The starting design was a 121-residue nanobody modelled against a Ner winged helix-turn-helix DNA-binding domain-containing protein from Pseudomonadota.

Target sequence: MKNTREDWHPADIIAAIRKKGSTLTALSRDSGLGASTLSNTLSRRWPKGELIIATMIGVPAWEIWPSRYYNANGELVVPKLRPPKAEA

Starting nanobody: EVQLLESGGGEVQPGGSLRLSCAASGFTVKDFLMSWYRQAPGKQREWVSTIFPKGLLRYAESVKGRFTISRDNAKNTLYLQMSSLRAEDTAVYYCAAANFGRGTLYDWDYWGQGTLVTVKP

Predicted structure:
Amino acid sequence: MKNTREDWHPADIIAAIRKKGSTLTALSRDSGLGASTLSNTLSRRWPKGELIIATMIGVPAWEIWPSRYYNANGELVVPKLRPPKAEA
Amino acid sequence: EVQLLESGGGEVQPGGSLRLSCAASGFTVKDFLMSWYRQAPGKQREWVSTIFPKGLLRYAESVKGRFTISRDNAKNTLYLQMSSLRAEDTAVYYCAAANFGRGTLYDWDYWGQGTLVTVKP
Repeated sequence: MKNTREDWHPADIIAAIRKKGSTLTALSRDSGLGASTLSNTLSRRWPKGELIIATMIGVPAWEIWPSRYYNANGELVVPKLRPPKAEA
Repeated sequence: EVQLLESGGGEVQPGGSLRLSCAASGFTVKDFLMSWYRQAPGKQREWVSTIFPKGLLRYAESVKGRFTISRDNAKNTLYLQMSSLRAEDTAVYYCAAANFGRGTLYDWDYWGQGTLVTVKP
């Protein structure tokens, strides 16, 4: 499937969170962060903040921010699940 | 150091129930973003459910209404109560944990080894 490679507009991200019954500020607090901390995700790459927002909206982070997850060749480069450690 | 140990998997009939546990050590479950993921043979690992540090619960649409995530802070354990199980729920189930004081290159800081759930036809 072709990706448009356009990130969601910040307003659309905020609206999607509101449609799920929350706000960026509330979600930040629910995550144990300061009220304004999660909003940094709208302006810069932060995989854990992206995870939080994507989990709330219910779509993969690379769908919301293709520019942060696709390389110049159009290949998806996601933070993959680390393999379980054999022993800590 | 940090360990996540899943248990409670097994074989079950369609329509049955199981409760998965994820015992954590080396960190406080209440302070972390805690999730369940599952991976069926030949498929990518898929998100199932998340409990946020302040108690917000989120579920994938495929499990909503059938699965319940919870935690017991006194036992430092995450749970997944699964009911109305179907063949498509067959997978290895993993727990995962993230906090926000670790590096920015990974979404999840810790993973368990997984517990197998098989729903027999």

All structures and binding outcomes here were computational predictions, and none was measured. Numbering runs sequentially along each chain and follows no antibody scheme.

The nanobody sat on a largely helical surface, using mainly two binding loops. CDR2 lay across target residues L27, D30, S31, T55 and M56, while CDR3 covered K48, L51 and I52 and extended to S31, L33 and R82. Binder D109 formed salt bridges with target K48 and R82. From the nanobody's framework, W47 rested on target T55 and W111 on target L81. This design was the initial running best, and each mutant was built from, and compared with, the running best of the moment.

The first mutant was R58T in CDR2. The arginine had rested on target M56 and hydrogen-bonded to the backbone of T55 and M56, close to the like charge of target K20. The mutant ranked lower and could not be placed reliably. Threonine was probably too short to reach those backbone groups.

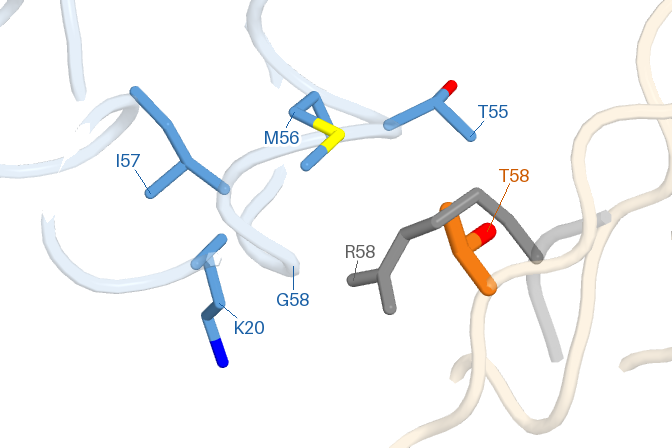
R58T is shown near target K20, T55 and M56, with the old side chain gray, the new one orange and target residues blue. Each close-up shows one of several predicted models, with close polar atoms joined by dashes; a bond that most other predictions lack is treated as absent in the text.

R58S put serine in place of the same arginine and its bonds to target T55 and M56. It too underperformed in silico, with an uncertain binding position. A small hydroxyl side chain apparently could not replace a long hydrogen-bond donor.

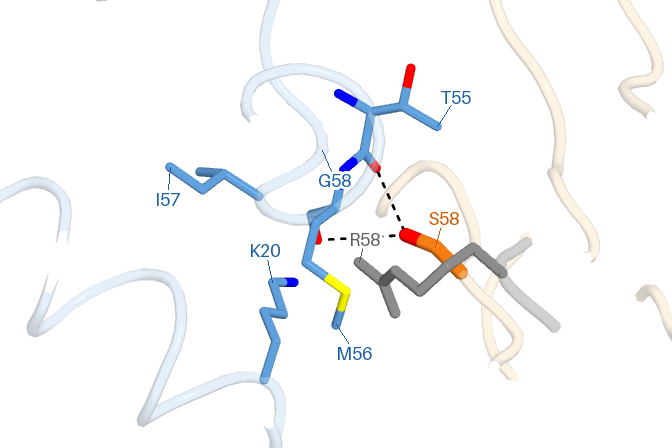
R58S is shown beside target K20, T55 and M56.

P53H replaced the CDR2 proline that lay against target S31. The replacement was predicted to be damaging, and no dependable pose emerged. Proline restricts the backbone, so its loss may have loosened the loop's shape.

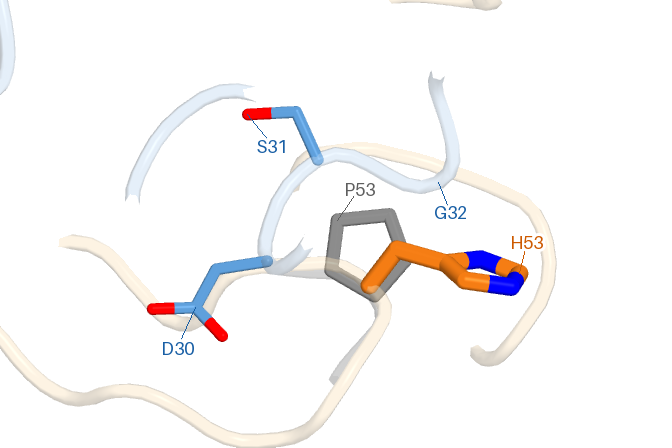
P53H appears with target D30, S31 and G32.

F52V shrank a CDR2 side chain whose ring spanned target L27, S31 and T55. This mutant ranked far lower. Its placement was unresolved, but valine would plausibly leave a gap where the broad ring had bridged two stretches of the target.

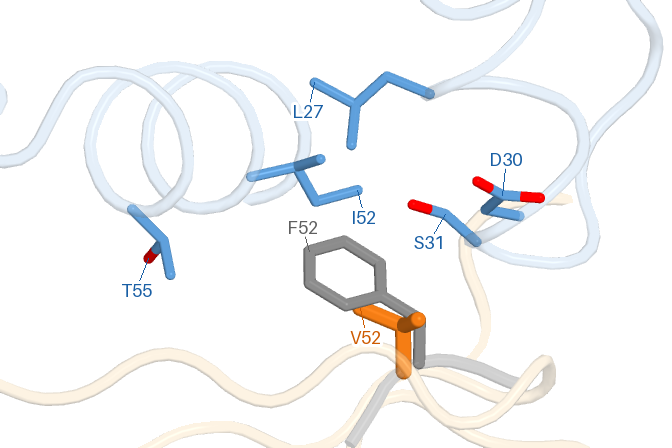
F52V is shown among target L27, S31, I52 and T55.

R58G removed altogether the side chain that reached target T55 and M56. It was expected to hurt badly and gave no trustworthy pose. Glycine may have added backbone flexibility to the loss of reach shared with threonine and serine.

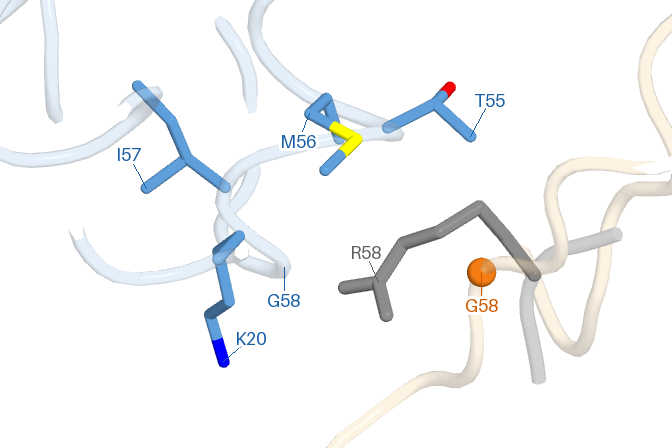
R58G appears near target K20, T55 and M56.

G103D placed an acid in CDR3, where glycine had only grazed target K48. The mutant outperformed the start in silico and became the running best. Aspartate also scarcely met K48, so direct contacts did not explain the gain. Longer-range attraction to that lysine was one possibility.

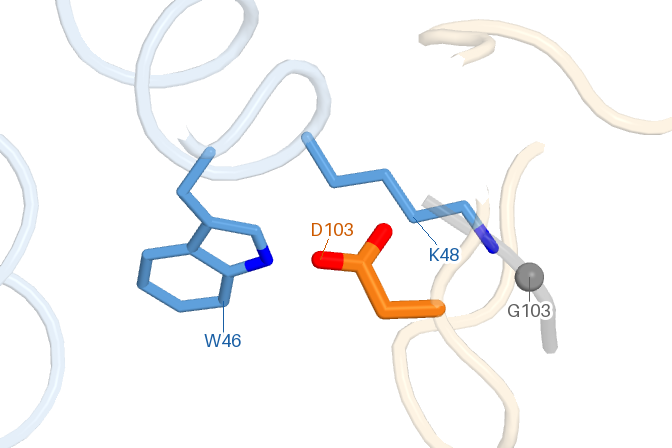
G103D is shown with target W46 and K48.

K54H altered a CDR2 residue that leaned on target D30 and shared a backbone-to-backbone hydrogen bond with it. The prediction was strongly damaging. Histidine kept both interactions and added a hydrogen bond to the backbone of target R29, leaving the drop unexplained. An extra modelled bond need not mean a better design.

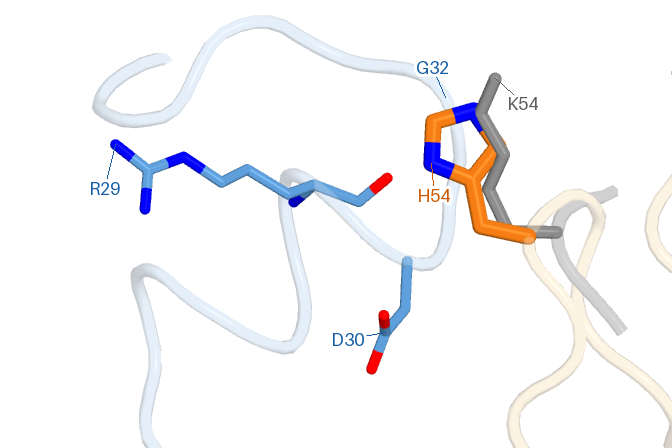
K54H appears beside target R29, D30 and G32.

L105W enlarged a CDR3 residue that had just brushed target P47. It ranked below the running best. Tryptophan settled on target P83 and the pose shifted: binder L56 and R58 gained contact with target M56 and K20, respectively, while binder L33 and D107 lost target L51 and P79. Accommodating the ring seemingly cost more than it returned.

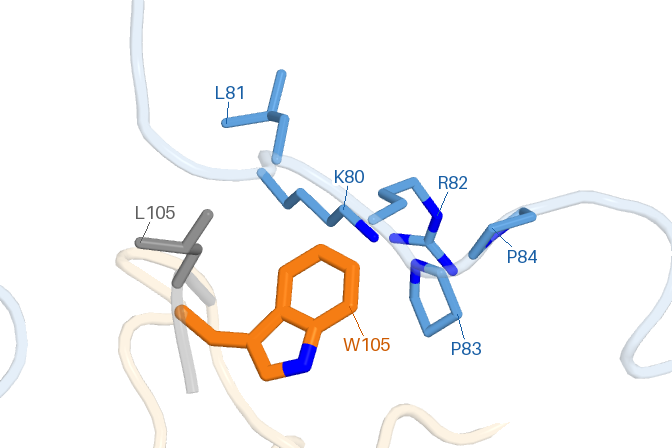
L105W is shown near target K80 through P84, with the old binder laid onto the new pose.

P53L exchanged the proline on target S31 for leucine. The mutant underperformed in silico. Leucine kept that contact and made a backbone hydrogen bond with target D30, but binder F52 lost target S31, binder L56 moved from target D30 to M56, and binder D107 left target P79. This again suggested that proline held its neighbours in place.

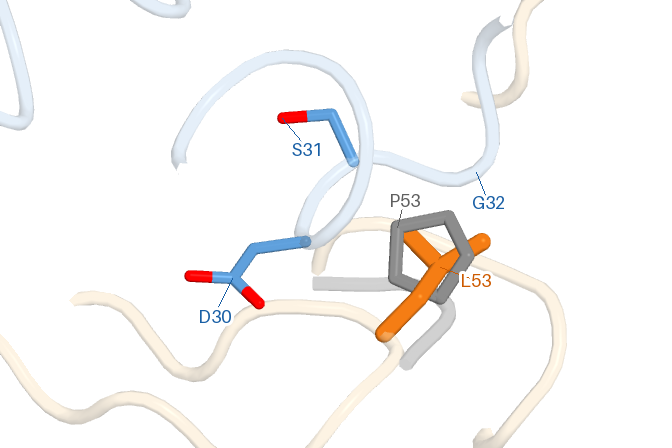
P53L is shown against target D30, S31 and G32.

L56V shortened a CDR2 leucine resting on target D30. It was expected to hurt. Valine still reached D30, although binder F52 no longer did, so leucine's shape may have supported the surrounding packing.

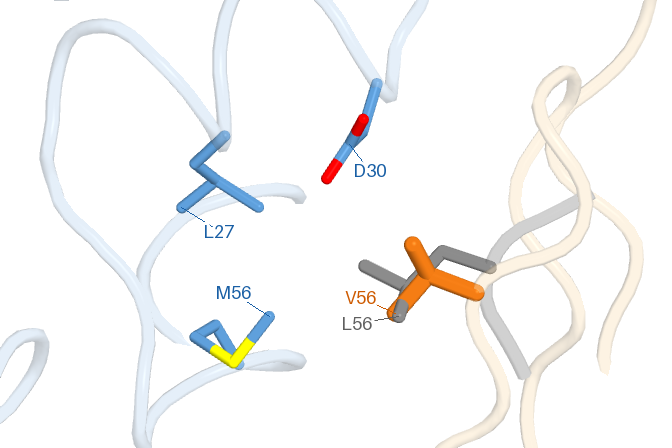
L56V appears with target L27, D30 and M56.

W108Y changed the CDR3 aromatic residue lying on target L51. Predicted to be advantageous, it joined G103D in the running best. Tyrosine stayed on L51, while binder L33 lost its contact there. The smaller ring may have fitted more comfortably, though the contacts offered no clear reason.

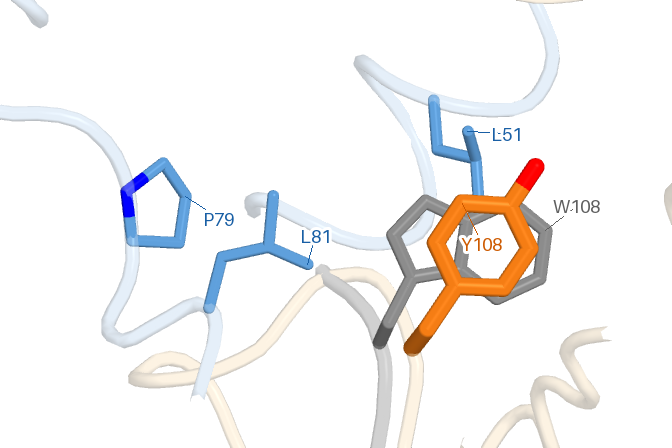
W108Y is shown beside target L51, P79 and L81.

K54D reversed the charge of the residue bonded to the backbone of target D30. The mutant ranked far below the running best, and its binding arrangement remained uncertain. Repulsion between the two aspartates was a likely cause.

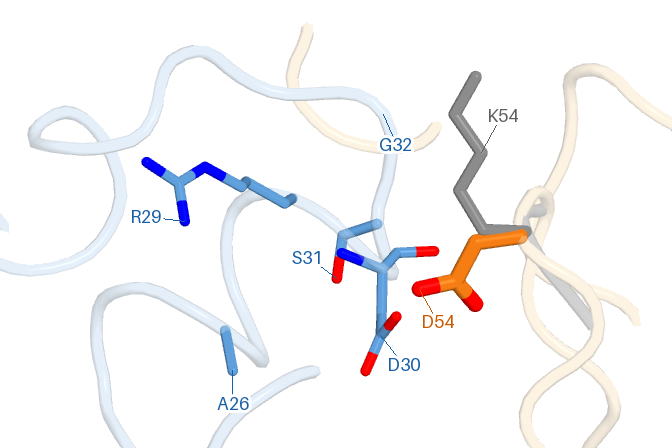
K54D appears near target R29, D30 and S31, with the variant laid onto the earlier design's pose.

L105G stripped away the leucine side chain at the edge of target P47. It was predicted to be tolerated, and the running best stayed as it was. Glycine remained peripheral, while binder R45 gained contact with target L81 and binder D107 made a backbone hydrogen bond to target K48. The leucine apparently contributed little.

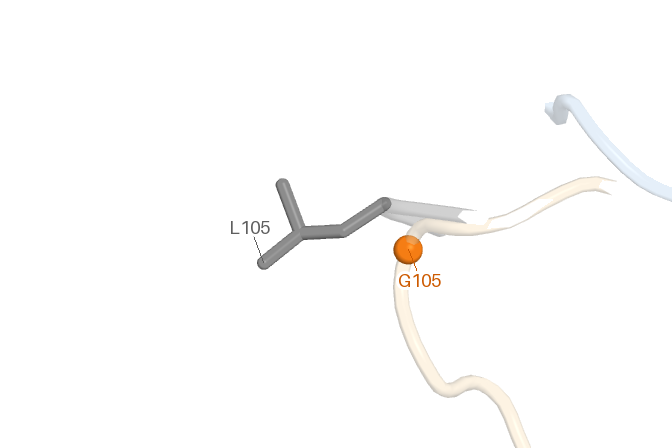
L105G is shown with no target residue close enough to draw.

F100L replaced the CDR3 ring nestled among target S31, L33, K48 and I52. The mutant ranked higher, and the replacement was carried forward with G103D/W108Y. Leucine gave up target L33 but kept the rest. Meanwhile, target K48 gained packing from binder A98, a backbone hydrogen bond from R102 and a hydrogen bond from T104. A smaller hydrophobic side chain may have let the loop close around the lysine.

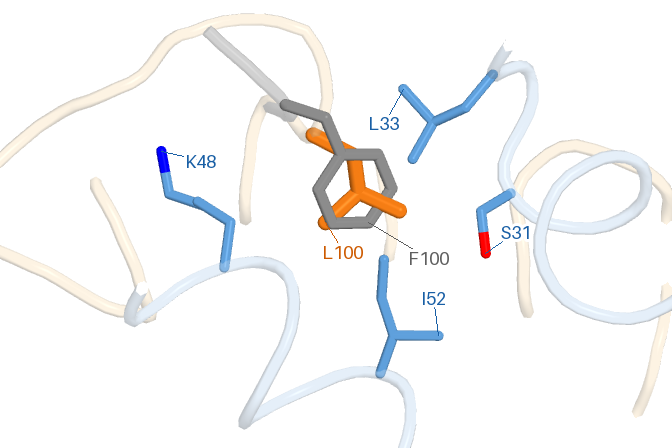
F100L is shown among target S31, L33, K48 and I52.

D109W substituted tryptophan for the CDR3 aspartate salt-bridged to target K48. It underperformed by a wide margin in silico. The ring lay on target L51 in a shifted pose, binder A98 and L100 lost target K48, and binder Y106 lost target K80. Removing the charge pair while adding bulk probably undid the loop's hold on K48.

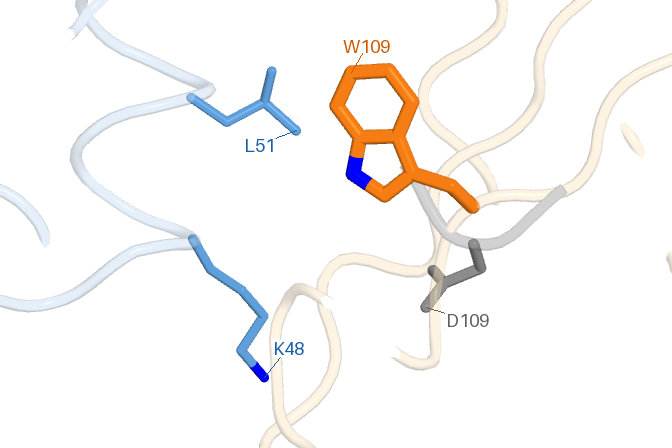
D109W appears with target K48 and L51.

K54S put a small polar residue where lysine lay on target D30. It ranked about level with the running best and was not kept. Serine preserved the packing and backbone bond and added hydrogen bonds to D30, while binder D107 lost target P79. Positive charge therefore seemed dispensable here, despite the poor showing of histidine and aspartate.

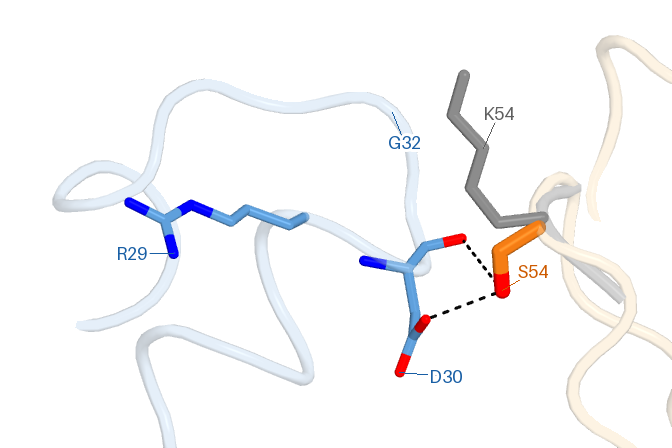
K54S is shown beside target R29, D30 and G32.

L56H introduced a polar ring in place of the leucine on target D30. The replacement was predicted to be damaging. Histidine lay against target M56 instead, and, as with valine, the result suggested that leucine's shape better suited the space beside D30.

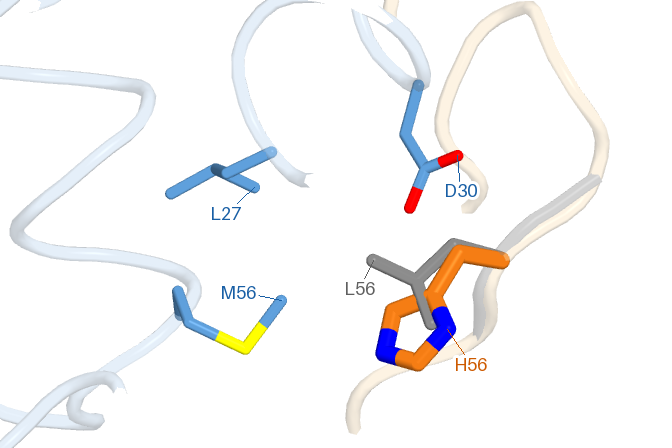
L56H appears near target L27, D30 and M56.

D107P replaced a CDR3 aspartate touching target L51 and P79. It was expected neither to help nor to hurt, and the running best stood. Proline kept only the L51 contact, while binder D103 formed a salt bridge with target R44. The gain and loss may have balanced.

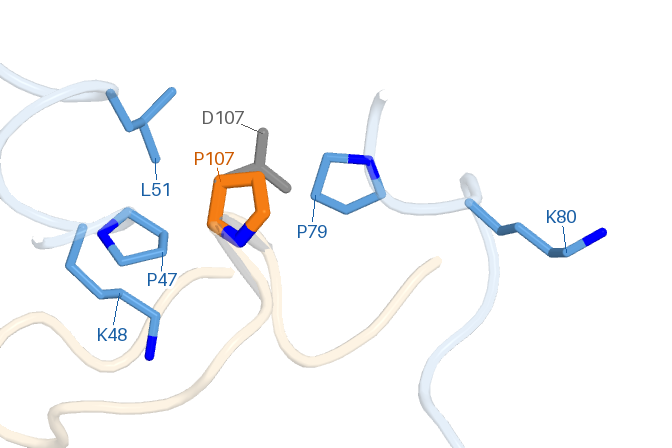
D107P is shown with target P47, K48, L51 and P79.

The overall best design was F100L/G103D/W108Y, which ranked far higher than the start and had a confidently predicted interface.

Its sequence: EVQLLESGGGEVQPGGSLRLSCAASGFTVKDFLMSWYRQAPGKQREWVSTIFPKGLLRYAESVKGRFTISRDNAKNTLYLQMSSLRAEDTAVYYCAAANLGRDTLYDYDYWGQGTLVTVKP

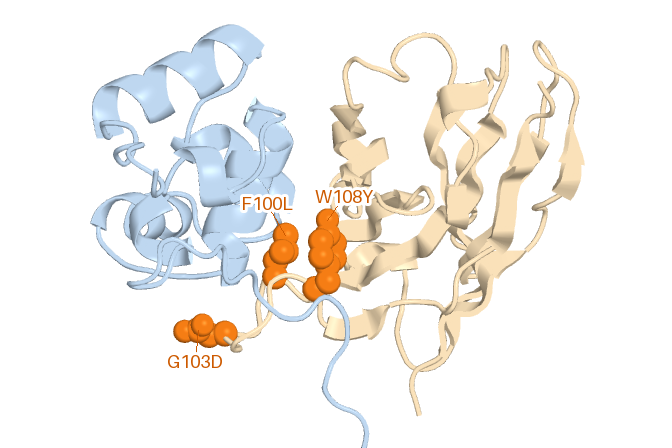
The whole final complex shows the target in pale blue, the binder in pale orange and the side chains of F100L/G103D/W108Y as orange spheres.

Taken together, the predictions favored a CDR3 that surrounded target K48, with an acid at binder position 109, packing from A98 and L100, and hydrogen bonds from N99, R102 and T104. They preferred leucine to phenylalanine at 100, aspartate to glycine at 103, and tyrosine to tryptophan at 108, over target L51. In CDR2 they favored a broad aromatic ring at 52 against target L27, S31 and T55, proline at 53, leucine at 56, and arginine at 58 reaching the backbone of target T55 and M56.

The binder had some predicted freedom, accepting serine at 54, glycine at 105 or proline at 107. The predictions argued against shortening 52 or 58, replacing P53 or L56, putting histidine or aspartate at 54 beside target D30, and introducing tryptophan at 105 or, especially, at 109.